A surface made largely of loops asks a binder to solve two chemical problems at once: covering exposed nonpolar side chains, and replacing the water around polar groups and open backbone. The site on this target, a sulfotransferase family protein from Cyanophyceae, is such a surface, and the binder is a helical miniprotein of 81 residues.

Target sequence: MNINLPKNHFKEQSKIIALWGAPRCVTTAFEKTFSQRPDTEIFHEPFSDTYYFSKWRRSNRFGDYRDKLNHDCATVIKEIQLKAQVMPIVFVKDFPFQVLPYLDENIQEFLGSVINTFIIRHPHEVLASLYKTKQKLIEQGFDPKFTEEEFGFNSLYKMFQIVTKELRQQPIVVEANRFRQNPKKILINYCQQIEITFTPKMLTWENGRLKQWNPHEAKIHDCYHETLNNTTQINPPKEINLQIRSEHLDMVEKAVNVYNKLFAYIST

Starting binder sequence: GIEEVRQQIKQKIQKAKEIDAYMQEILRLMIQVLDAGPSEESEKLLEKLLNMYIEKFQQFSRTYYTIVFLIQVYKELLKEQ

Folding the sequences together gives this model.
């Protein structure tokens, strides 16, 4: 029997875009803009499964739940890559502090296969946001503490160094105040640099929770996302008046150094 | 502009049609292999054809979602006129 097999023609690959930031750097609002795109699958902090809810967890901030017992970073990466097989764009928003404690060759290979981008916010503004969230957490009966690791600037800089020096990429760096002042301009430039088409639909959304949370974590996420859940667009920045607590002065000074180093990479 | 988006949509629809035709040919070949009767050769050919089909389906899926996006852009541009 003579069976002729078709030749395998051109293979077009999807784009996996990673947005790296620290908590309170407007990362979730940036993610929300991409969630408006019908060609895009969103992964919201997928490595938080490993960091908070797996048998390799490094924190019990969300309680002593291990809902994701076997979700190591390799499993998370596989889930992302599976979606990239069927979606032209996969957008991953995460924090390097949730990933880098587990860094291995598999993670490094993954980082080399994605378009790495960064968003950064001045540490004074980050801390002001954390103090407000701390107050809301206390009012709801949750543990309000955050660690320097969870403040996230040191690991953000480490990720930036991996991307620029080891992977030899030229990543996009977005400054959070500039994004909030002119989200259309920032998003047009961002989309142009990663070679995707911008749509004005990215500028607005319906209010509500980012996703359906497990019951035991839903109220905590409401505290972190109260403003975002109740908005339909990016709002301009407001002036802050912050008194930095003495216990945070050294941490903030180090974070300002990180902010300044990444600032040199900001495109307008 | 709207004309560029119209041409992009046409190009992606044509690509989707070509991928669909390729997938239909793979399915036809799978039937032909089965019609030849059971054998170790037929098992290996079916597995190869299934893998080719899956790869093309993934390509079709990505093309489909690109079309959905471009049609959304087209609708937005019509509103601006």

All structures and outcomes here are computed, and none has been confirmed by experiment.

At the start, the binder's first helix and the early part of its second meet the target's N-terminal segment, M1 to E12. The rest of the second helix runs past target Q85 to P88 and on toward P38 and T197 to K201. Each design is made from the best design so far and compared with it.

The first design combines L29Q, A36M and Y65R, and it is predicted to bind more weakly. Originally, binder L29 rests on target P6, A36 on target M1, and Y65 on target M87 and P88. The variant cannot be placed reliably, so its contacts are unknown. Putting polar groups against nonpolar patches is a plausible cost, but no single edit can be blamed.

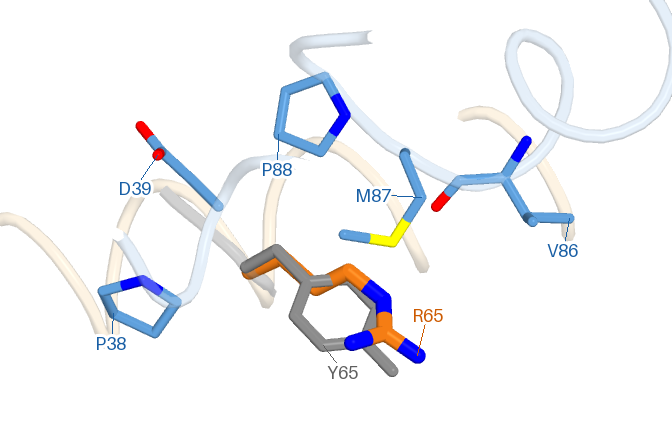
Binder edit Y65R beside target P38, M87 and P88, with the old side chain in gray, the new one in orange and target residues in blue. Throughout, dashed lines are the polar contacts of just the one model drawn; a bond that most other predictions lack is treated as absent in the text.

K48E, in the second helix, leaves predicted binding about the same. The lysine lies against target L5, whereas the glutamate finds no lasting partner. Binder Q32 and V33 lose target I3, while binder K15 gains target F10 and L29 gains target L5, so the shifts may offset one another.

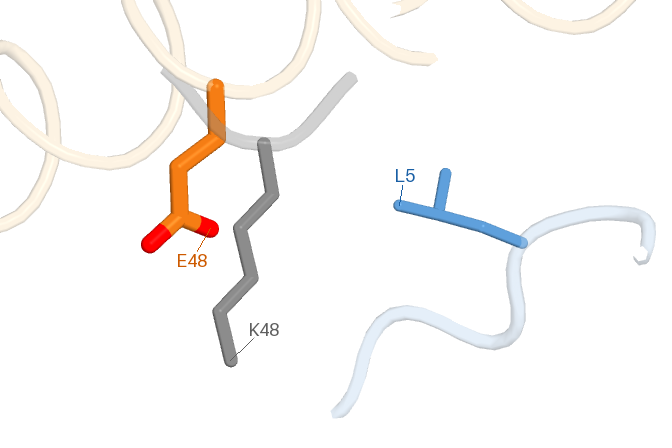
Binder edit K48E beside target L5.

Together, R62A and E76N are strongly disfavored by the calculation. Binder R62 hydrogen-bonds to the backbone of target E12 and Q85 and lies against S14 and Q85 through P88, while binder E76 hydrogen-bonds to target T199. The variant has no dependable modelled position. Alanine is too short to bridge these target segments, a likely cost, although E76N may contribute.

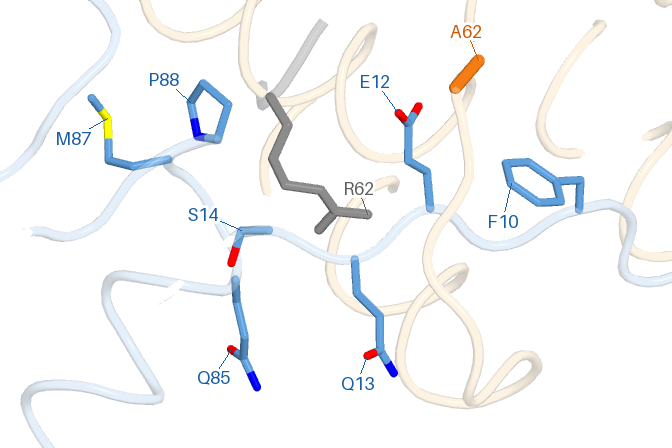
Binder edit R62A, overlaid on the earlier design's pose, near target E12, S14, Q85 and M87.

For R62I with F69R, the predicted effect is also strongly negative. Binder F69 normally sits among target R37, P38, D39, T197 and T199. The new arrangement is uncertain, but isoleucine's side chain cannot donate hydrogen bonds, and arginine at 69 would replace an aromatic ring with a positive charge near target R37. Either could matter.

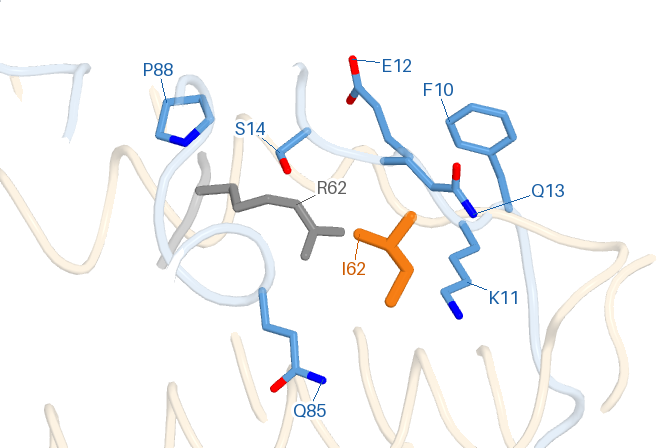
Binder edit R62I, overlaid on the earlier design's pose, near target E12, S14, Q85 and P88.

A design with E43D, K48E and Q72M is predicted to bind more tightly. Binder position 43 has no persistent target contact before or after, and position 48 again lets go of target L5. M72 keeps the glutamine's contacts with target P38 and K201 and adds T199. Methionine's flexible, nonpolar chain may suit the proline ring and threonine methyl group, though its effect is not isolated. All three edits are carried forward.

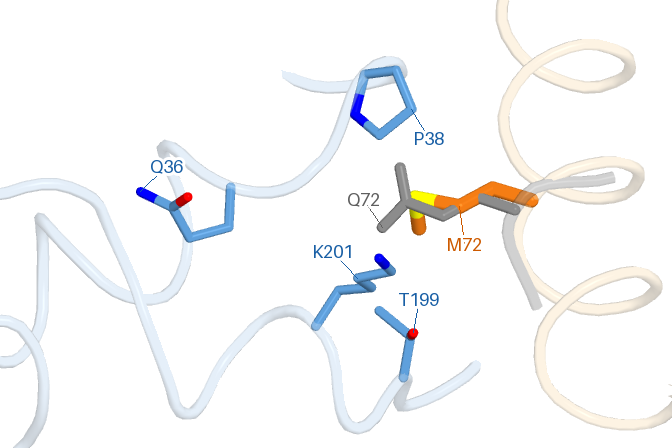
Binder edit Q72M among target Q36, P38, T199 and K201.

Adding E41V and M52F makes little difference to the prediction. Neither residue at binder position 41 holds a steady target contact here, and F52 covers target L5 as the methionine does. The ring gains no new partner, and binder K56 loses a hydrogen bond to target N8. Neither edit is kept.

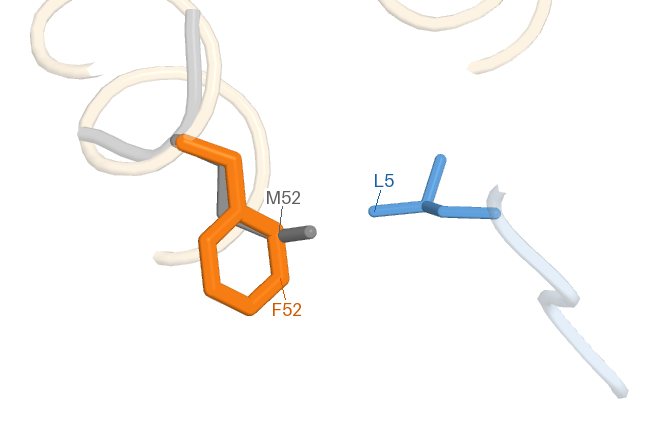
Binder edit M52F beside target L5.

K56G alone is strongly favored by the calculation. The lysine, in the second helix, touches and hydrogen-bonds to target N8, and glycine gives up both interactions. Elsewhere, binder Y22 loses a hydrogen bond to the backbone of target P6, while binder E25 and E48 settle against target P6 and L5, respectively. Glycine usually destabilizes a helix, but removing a long side chain may let the target's N-terminal segment fit better. K56G joins the best design so far.

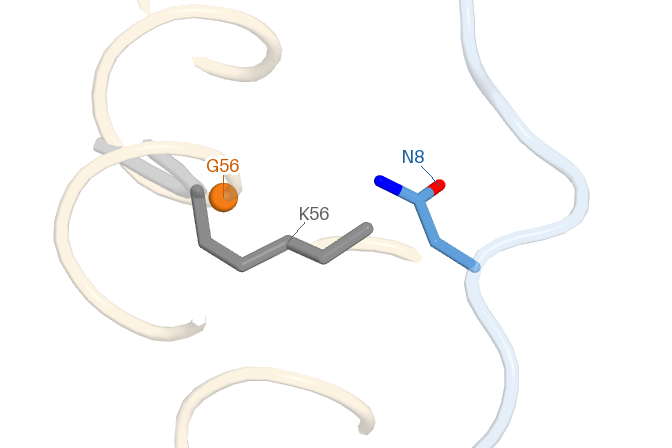
Binder edit K56G beside target N8.

With Q32Y, L45F and S61E, the binder is predicted to bind much more weakly. Both new rings lie against target M1 and I3, where binder Q32 reaches only I3 and L45 merely grazes the pair. Binder E61 still touches target V86 but loses serine's hydrogen bond to its backbone. Binder Q58 gains target V86, while A36 loses target M1 and R62 loses target S14. A carboxylate may be a poor substitute for the small hydroxyl, or the rings may displace their neighbors.

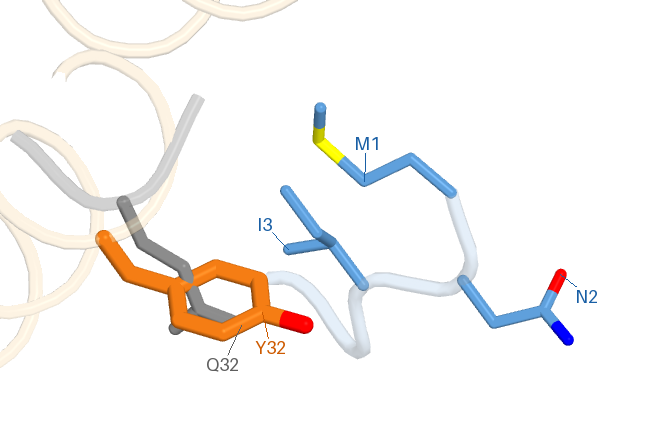
Binder edit Q32Y beside target M1, N2 and I3.

The pair K15R and R62G has a large negative predicted effect. In the first helix, R15 stays on target F10 but lacks the lysine's salt bridge to target E12. Binder G62 makes a backbone-to-backbone hydrogen bond with target V86 in place of arginine's whole network. New contacts from binder Q58 to target V86 and from V73 to target T197 apparently cannot compensate.

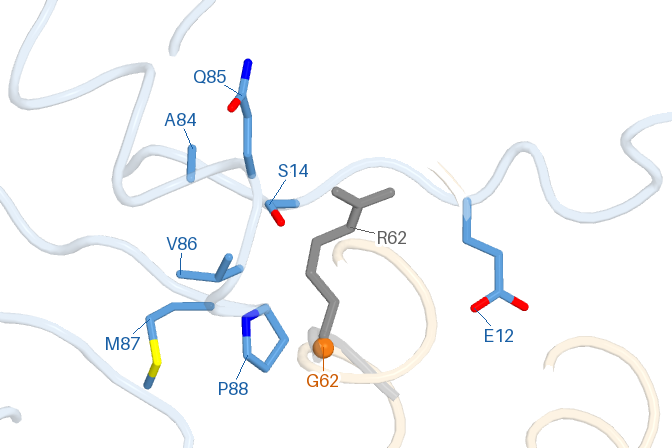
Binder edit R62G near target E12, S14 and A84 through P88.

The calculation favors the combination of Q58N and R62K. Binder N58 still touches target Q85, without glutamine's hydrogen bond. Binder K62 keeps the bond to the backbone of target E12, gains one to S14 and lies along Q85, V86 and M87, giving up P88 and the bond to Q85. Binder Q59 also gains a hydrogen bond to the target E12 backbone. Lysine thus seems able to fill arginine's role as a long, positive donor, although the credit belongs to the pair. Both edits are kept.

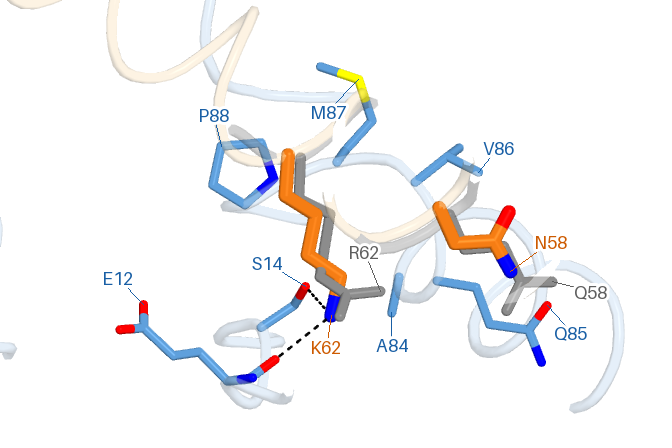
Binder edits R62K and Q58N near target E12, S14, Q85, V86 and M87.

Predicted binding is essentially unchanged by K15L, N58F and Q59N. Binder L15 touches target F10 and E12 without a salt bridge, and F58 covers target V86 as well as Q85. Binder N59 retains target F10 and the E12 backbone bond but loses K11, while binder K62 exchanges its bond to target S14 for contact with E12. Added packing may balance the lost polar interactions, and the edits are not retained.

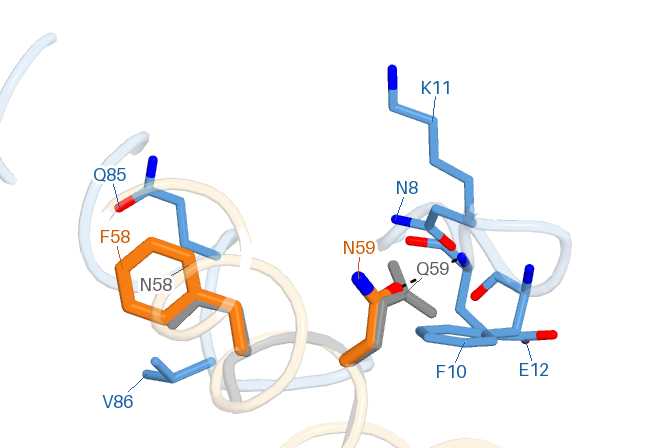
Binder edits Q59N and N58F near target F10, K11, E12, Q85 and V86.

The single edit Y65I is predicted to weaken binding. Tyrosine spans target M87 and P88, whereas isoleucine touches D39 and P88. Binder S61 also loses its packing and hydrogen bond with target V86, and binder V68 leaves target P38. The shorter, branched side chain probably seats this part of the helix less well than the ring.

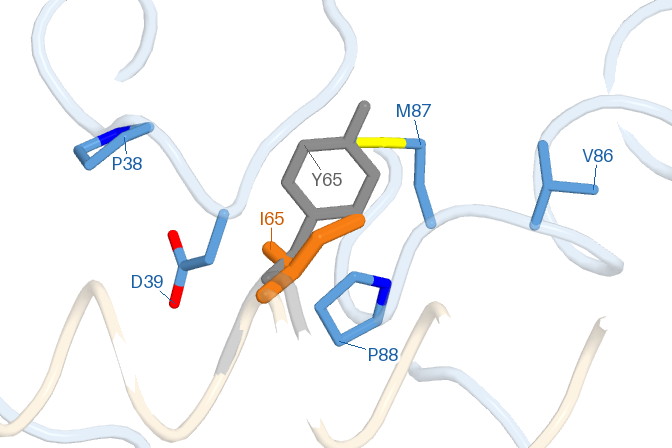
Binder edit Y65I among target P38, D39, V86, M87 and P88.

A design carrying N58R, K62E and E76Q is strongly disfavored by the calculation. Binder R58 adds a hydrogen bond to target Q85, and K15 adds one to the backbone of target F10. Binder E62 retains target S14, V86 and M87 but loses Q85 and the E12 backbone bond. Binder Q76 trades a salt bridge with target K201 for contact with P200. A negative charge at 62 plausibly suits backbone carbonyls poorly, though the lost salt bridge may also count.

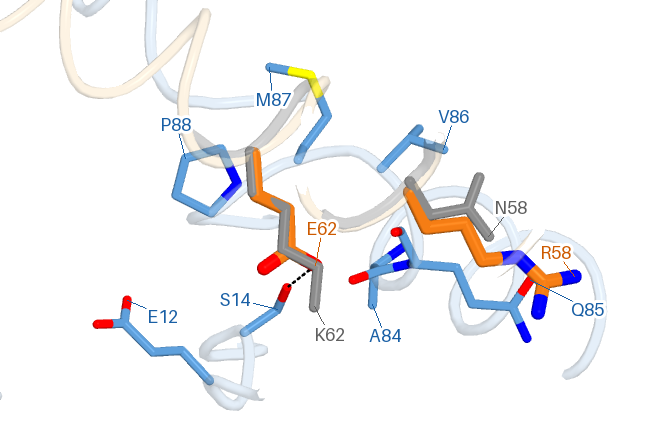
Binder edits K62E and N58R near target E12, S14, Q85, V86 and M87.

V73M is about neutral in the calculation. Valine only brushes target T197 and T199, while methionine rests more fully on T197. That closer contact brings no evident benefit, and valine stays.

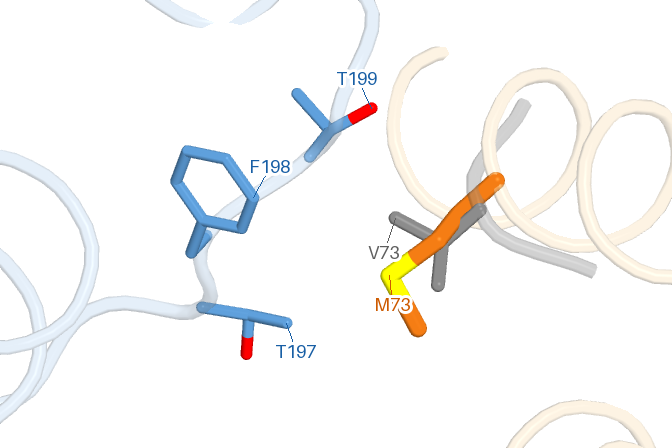
Binder edit V73M beside target T197, F198 and T199.

E18D, L49P and K79R together give a design predicted to bind far more weakly. Beforehand, binder E18 touches target F10, L49 touches target L5, and K79 lies near the like charge of target K201. No trustworthy placement emerges for the variant. Proline lacks the backbone NH needed within a helix, so disruption of the second helix is a reasonable but unisolated explanation.

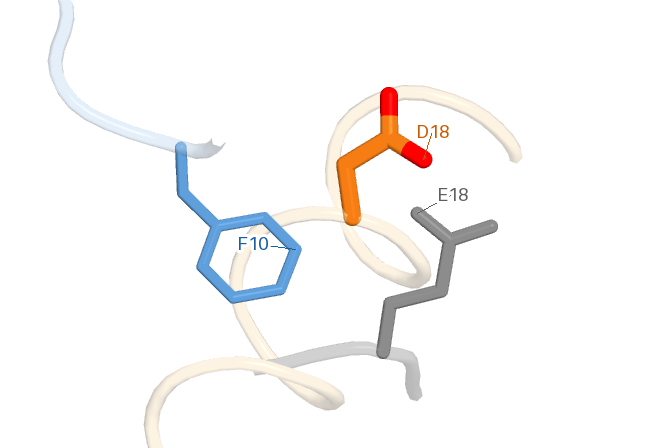
Binder edit E18D, overlaid on the earlier design's pose, beside target F10.

The best design overall carries E43D, K48E, K56G, Q58N, R62K and Q72M. Its interface is modelled with confidence, and it is predicted to bind much more tightly than the start.

Its sequence is: GIEEVRQQIKQKIQKAKEIDAYMQEILRLMIQVLDAGPSEESDKLLEELLNMYIEGFNQFSKTYYTIVFLIMVYKELLKEQ

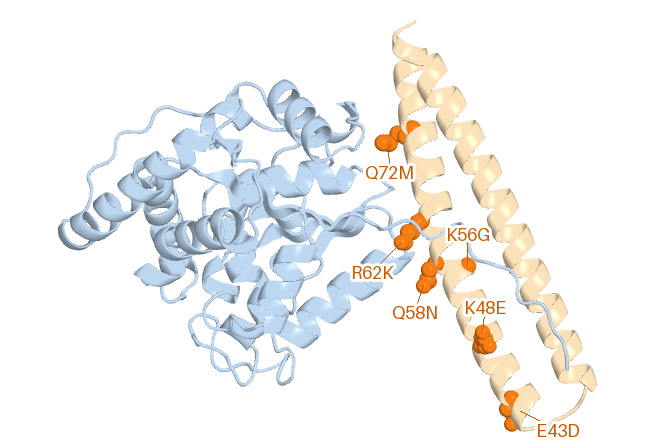
The whole final complex, with the target in pale blue, the binder in pale orange and side chains that differ from the start as orange spheres.

Against this target, the predictions favor a second helix with a long, positive hydrogen-bond donor at binder position 62, bridging target E12 and S14 to the Q85 to M87 segment. Lysine and arginine both serve, and every design with another residue there fares much worse, though always alongside other edits. Tyrosine is preferred to isoleucine at binder position 65, over target M87 and P88. With less certainty, the predictions favor a small hydroxyl at binder position 61 beside target V86, and an aromatic ring at 69 and methionine at 72 around target P38 and T199.

Along the target's N-terminal segment, binder Y22, L29, L49 and M52 provide nonpolar cover, and glycine is strongly preferred to lysine at 56. Extra bulk at binder positions 52 and 73 brings no evident predicted gain. The disfavored combinations suggest avoiding negative charge at 61 or 62, arginine in place of the rings at 65 or 69, and proline within the second helix.